Fitting a minibinder to a MarR family regulator

The surface covered by this binder is largely helical, with a hydrophobic stretch bordered by charged and polar side chains. It belongs to a MarR family transcriptional regulator from Mycetocola reblochoni, and the 70-residue minibinder lays its six strands against it. All structures and effects described here are computed predictions, untested by experiment.

Target sequence: MRELAQDFPIGSVTLSEYDVLFTLSRYPGRTARLRDITGQVFLSQPSVSRMVDRLVGRGLVSKGQDPHDGRSAIVTMTEQGVHEFRAAAVKHSRTISEIMTAALTPDDMSELARITAKLHRNGPGEPTA

Starting binder: HLEILYEEKGDNESILIAKTKEGKTIIVTIEKDKDGFETIIIRIIKDGITLVFVFDGDTMELLRYMEYRN

The predicted pose of the binder on its target:
Amino acid sequence: MRELAQDFPIGSVTLSEYDVLFTLSRYPGRTARLRDITGQVFLSQPSVSRMVDRLVGRGLVSKGQDPHDGRSAIVTMTEQGVHEFRAAAVKHSRTISEIMTAALTPDDMSELARITAKLHRNGPGEPTA
Amino acid sequence: HLEILYEEKGDNESILIAKTKEGKTIIVTIEKDKDGFETIIIRIIKDGITLVFVFDGDTMELLRYMEYRN
Repeated sequence: MRELAQDFPIGSVTLSEYDVLFTLSRYPGRTARLRDITGQVFLSQPSVSRMVDRLVGRGLVSKGQDPHDGRSAIVTMTEQGVHEFRAAAVKHSRTISEIMTAALTPDDMSELARITAKLHRNGPGEPTA
Repeated sequence: HLEILYEEKGDNESILIAKTKEGKTIIVTIEKDKDGFETIIIRIIKDGITLVFVFDGDTMELLRYMEYRN
């Protein structure tokens, strides 16, 4: 994949930084090994490591040593990181929705949403709130 | 209205290919990895440019956006 896209700013974080924070949010305690984060994002491990170090410097994540493997790092989202992630998530969704809406007509957008939901529901019944 | 060109539903990967009246191609992929994380990837291909939108399949939150030229 040839990547020409800008690493868009979304509030206080970029798209790539958001991807790391979102990946962390999927793990219990918002905590994951660095190698597990790397397996879930598009960046190489050296790039993820540098980005995590930047996020540590900004106070959005903390980095510790894996107690079971001293060569591996454990990354945890801080309380400030949760705050910035949530703010960015709202802005991110709005910005990309605007880009998608610019790429498709309203009718095509509605149809895309419908067929995606149908494809997504190929398993057990939908849970209800 | 979208014209469905191809659709395949699998246990760990589903794909749908559609075309708009304007000739854009849309590819929807839904993938589930071994850890149970589900990702929805939507590609919109127009005039030699591909827009890629990556969503969390469980929350529908956007994870990533990319565009590239073929």

Each mutant is made from, and compared with, the best design so far. Mutations always refer to the binder.

If F55->N is engineered into this binder, the target is predicted to find it a looser partner. F55, on strand 5, lies against the target's M100, and the mutant has no reliable docked position. A small polar amide is probably a poor replacement for a ring beside methionine.

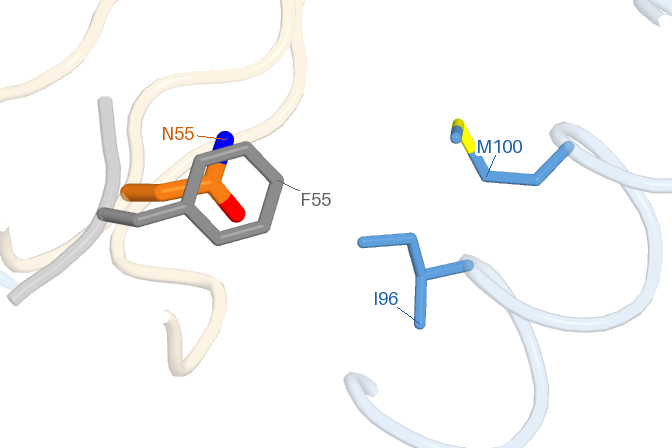
F55->N near target I96 and M100, with the old side chain gray, the new one orange and target residues blue. Dashes in these pictures mark polar contacts in a single prediction; a bond that most other predictions lack is treated as absent in the text.

E38->R vs. the best design so far: about equivalent in predicted binding. On strand 4, either side chain hydrogen-bonds to the target's H120. Arginine also bonds to that residue's backbone, and binder I30 gains contact with target P124, but these additions bring no clear benefit and E38 stays.

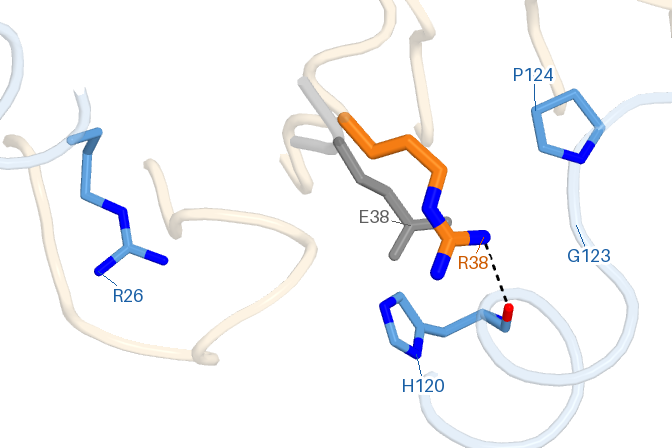
E38->R with target R26, H120, G123 and P124.

Our model suggests that T20->V hinders recognition of the target. T20, on strand 2, touches the target's D108, whereas the mutant cannot be placed with confidence. Valine is similar in size but has a methyl in place of the hydroxyl, which may suit the neighboring carboxylate less well.

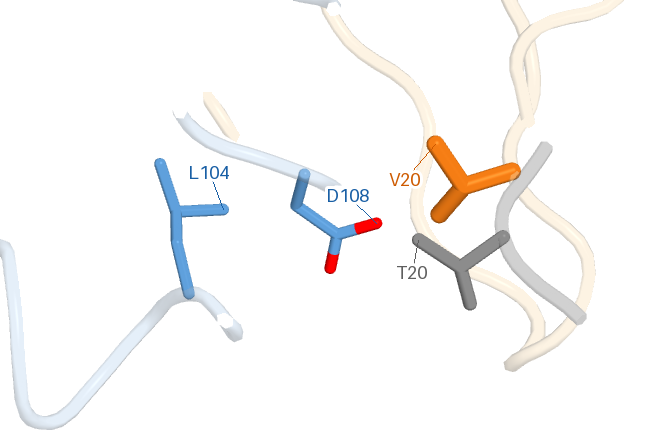
T20->V with target L104 and D108.

With L2->N + I26->V, the binder is expected to be a looser partner. Loop residue L2 rests on the target's D108, E111 and L112, and I26 on strand 3 meets target L104. The mutant's placement is uncertain. Both mutations remove nonpolar surface, and either could be responsible.

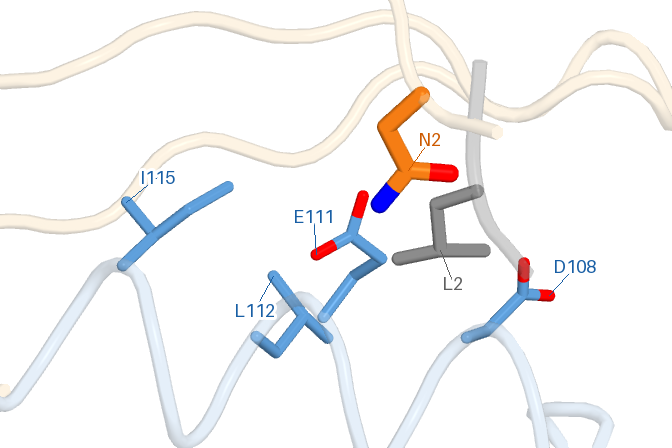
L2->N with target D108, E111, L112 and I115.

E38->G + Y65->T is predicted to bind more weakly than the best design so far. It removes both the side chain that bonds to target H120 and the strand 6 ring covering target I96 and I99. No dependable complex emerges. Glycine might also loosen strand 4, but these effects cannot be separated.

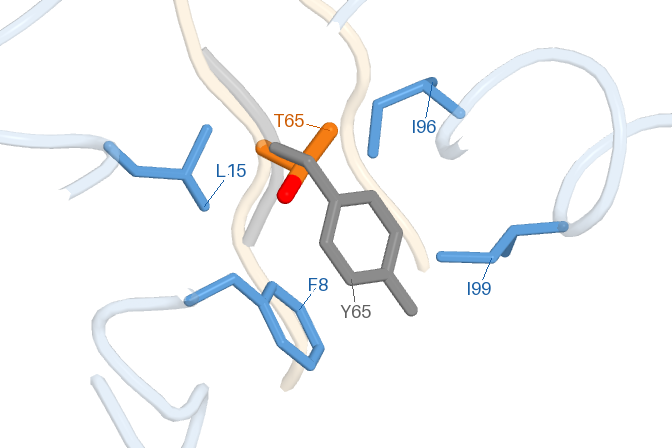
Y65->T, with the mutant laid onto the earlier design's pose, beside target F8, L15, I96 and I99.

The model suggests that I44->F + F53->Y impairs recognition. I44, on strand 4, touches the target's L104, while F53, on strand 5, sits among target I96, I99 and M100. The mutant has no convincing binding mode, perhaps because of added bulk, added polarity or both.

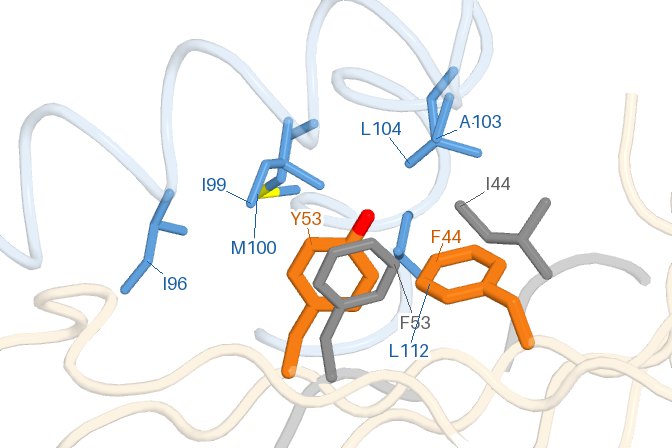
I44->F + F53->Y with target I96, I99, M100, A103, L104 and L112.

If F53->Y is introduced alone, the predicted result is again a looser partner with no trustworthy placement. One added hydroxyl is therefore enough, presumably because it is costly to bury among the target's I96, I99 and M100. The effect of I44->F alone remains unknown, and the starting design still stands.

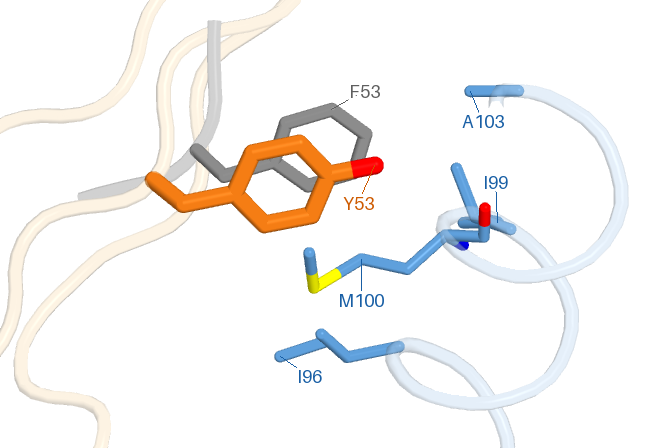
F53->Y with target I96, I99, M100 and A103.

L63->S vs. the best design so far: stronger in the prediction, and carried forward. This strand 6 position touches the target's F22 with either side chain, but neighboring binder R64 gains a hydrogen bond to the backbone of target Q40. The smaller residue may let the strand settle more comfortably.

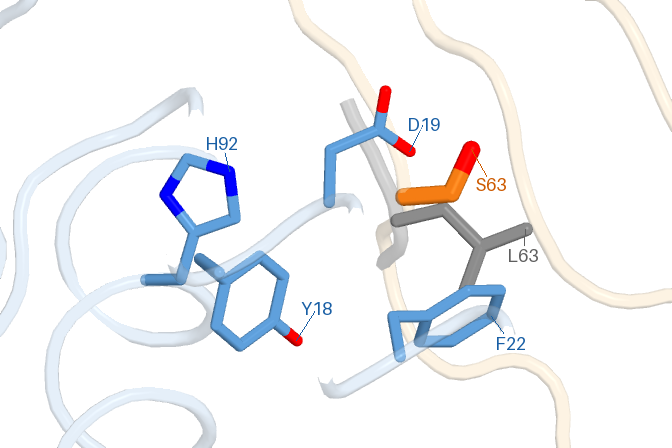
L63->S with target Y18, D19, F22 and H92.

Our model suggests that L62->V enhances recognition, so it too is kept. In the loop before strand 6, leucine contacts the target's H92 and I96 and bonds through its backbone to target Y18. Valine preserves these interactions and adds target S93. Its compact, branched shape seems to fit this helix better.

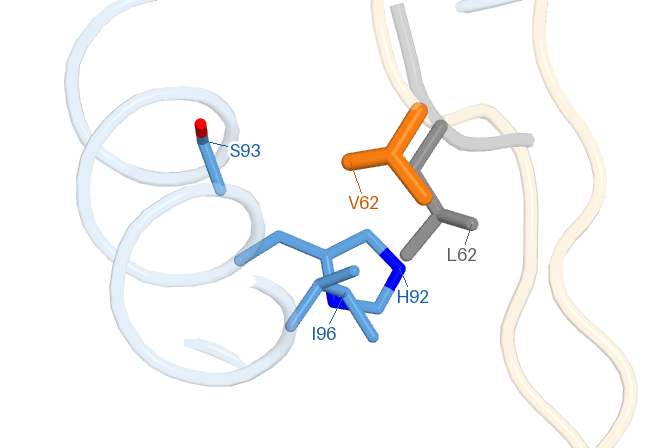
L62->V with target H92, S93 and I96.

If E38->R is added to this improved binder, the target is expected to find it an essentially unchanged partner. Arginine trades the hydrogen bond to target H120 for packing and forms a salt bridge with target E126, while binder K32 meets target P124. Gains and losses may cancel, and the mutation is set aside.

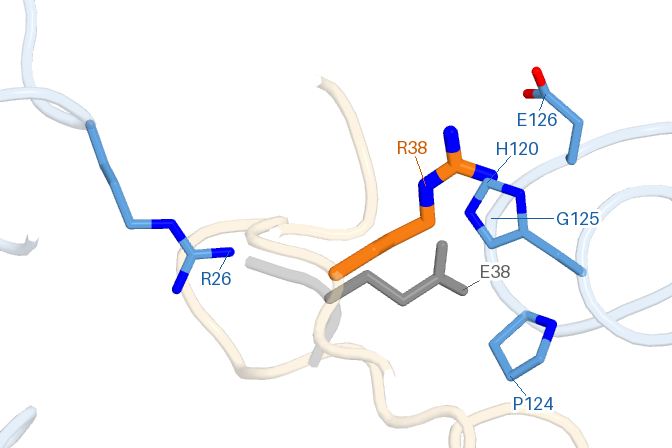
E38->R with target R26, H120, P124, G125 and E126.

E61->Q is computed to bind more strongly than the best design so far, and is retained. The loop glutamate only grazes the target's F22 and F85, whereas glutamine lies against both. A neutral amide is probably easier than a charged carboxylate to draw out of water beside aromatic rings.

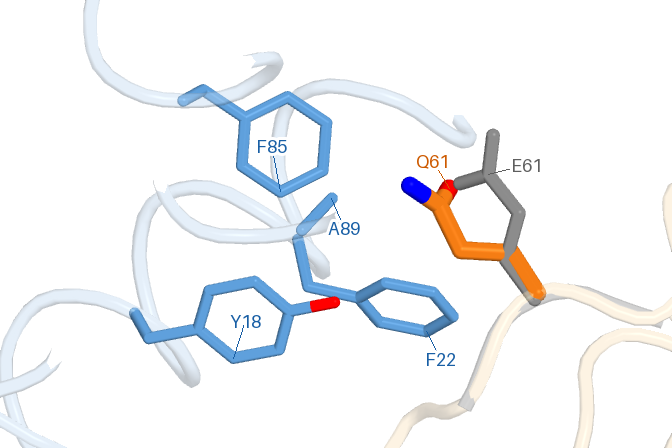
E61->Q with target Y18, F22, F85 and A89.

The model indicates that I40->Y severely hinders recognition. Both side chains reach from strand 4 to the target's T116 and H120, but the backbone hydrogen bond from binder G57 to target H120 is lost. The larger ring may push those partners out of alignment, so I40 stays.

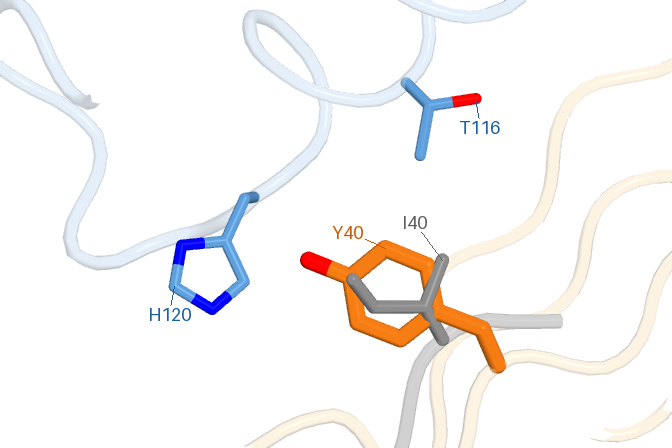
I40->Y with target T116 and H120.

The reversion S63->L makes a looser partner in the prediction. Contact with the target's F22 persists, and binder F55 even regains contact with target M100. The contacts do not explain the decline, but it agrees with the earlier preference for serine, which remains.

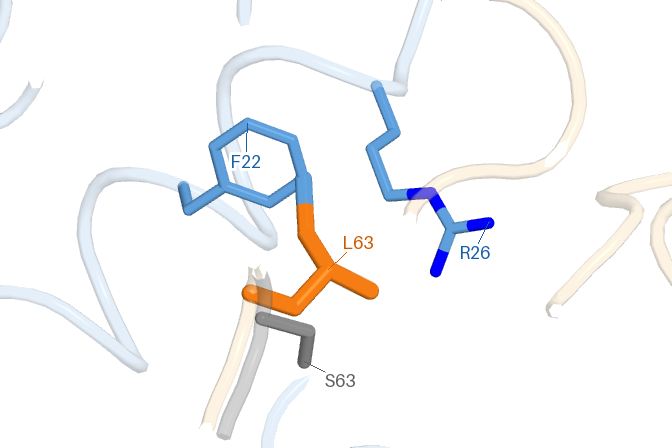
S63->L with target F22 and R26.

V62->L vs. the best design so far: weaker, as modelled. Leucine keeps target I96 but loses target H92 and S93, along with the backbone bond to target Y18. A new contact between binder I26 and target L112 apparently cannot compensate. Valine stays, again seeming to seat the loop better.

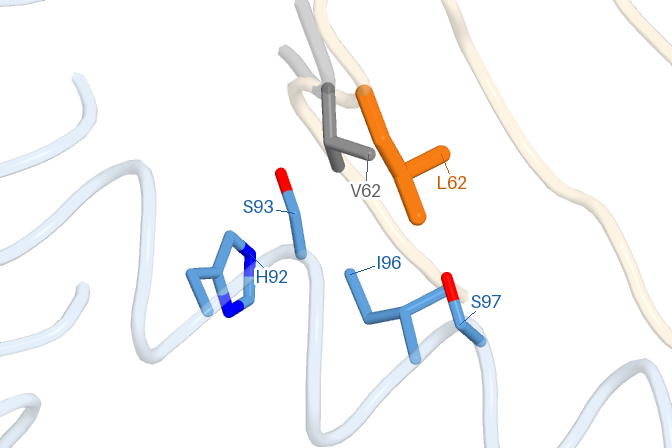
V62->L with target H92, S93, I96 and S97.

Our model suggests that E38->R, now alongside Q61, has little effect on recognition. Arginine keeps the bonds to target R26 and H120, touches target G125 and bonds to the backbone of target P124. Binder I30 and K32 also reach this loop, which may be too mobile to reward extra contacts. The mutation is not kept.

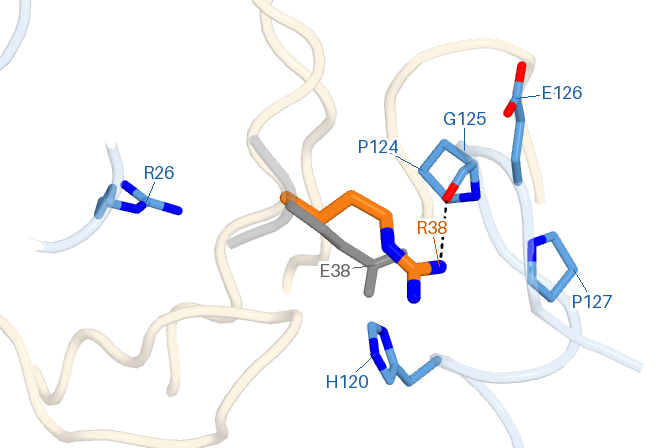
E38->R with target R26, H120, P124, G125, E126 and P127.

If K9->Y + E38->R is engineered into the binder, the target is predicted to find it a tighter partner, and both mutations are kept. On strand 1, K9 touches only the target's N122, while tyrosine also covers target L119. R38 gives up the hydrogen bond to target H120 for one to the backbone of target P124.

Elsewhere, binder E7 gains a salt bridge with target K118, and binder V28 meets target I115 and T116, although binder L2 and I40 lose target L112 and H120, respectively. Since E38->R alone is neutral in this same design, the tyrosine probably drives the gain, but it may need the arginine to do so.

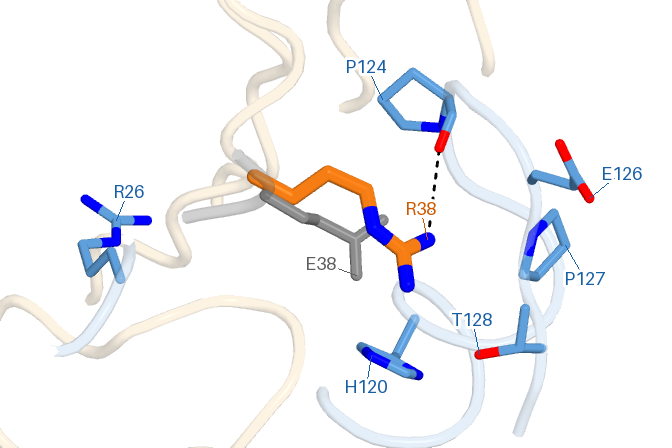
E38->R in the double mutant, with target R26, H120, P124, E126, P127 and T128.

The best design overall carries K9->Y + E38->R + E61->Q + L62->V + L63->S. It is predicted to bind far better than the start, and its interface is modelled with confidence.

Final binder: HLEILYEEYGDNESILIAKTKEGKTIIVTIEKDKDGFRTIIIRIIKDGITLVFVFDGDTMQVSRYMEYRN

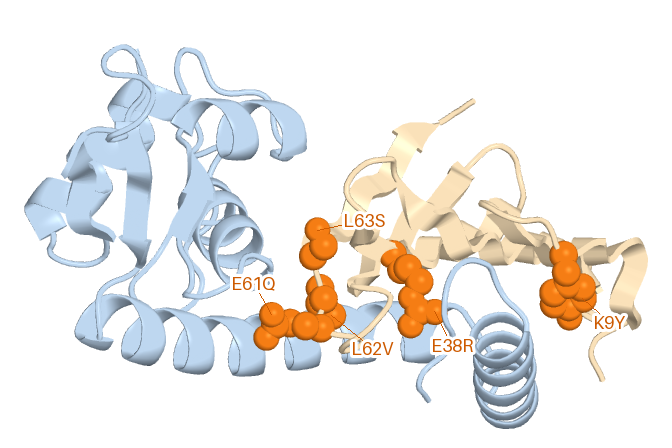
The whole final complex, with the target pale blue, the binder pale orange and side chains that differ from the start as orange spheres.

For this target, the predictions favor a hydrophobic center on the binder: F53 and Y65 over the target's I96 and I99, I26 and I44 against target L104, and L16, V28 and I30 around target L119, where Y9 probably helps. Near the target's F22 and H92, they favor neutral glutamine at binder position 61, compact valine at 62 and small serine at 63. Salt bridges from binder D56 and R64 to target R26 and D19 border this region, while position 38 accepts glutamate or arginine.

The predictions disfavor tyrosine at binder position 53, asparagine at 55, valine at 20, leucine at 62 or 63 and, especially, a bulky tyrosine at 40. Trimming L2 with I26, or E38 with Y65, is also unfavorable, though the evidence applies only to those pairs.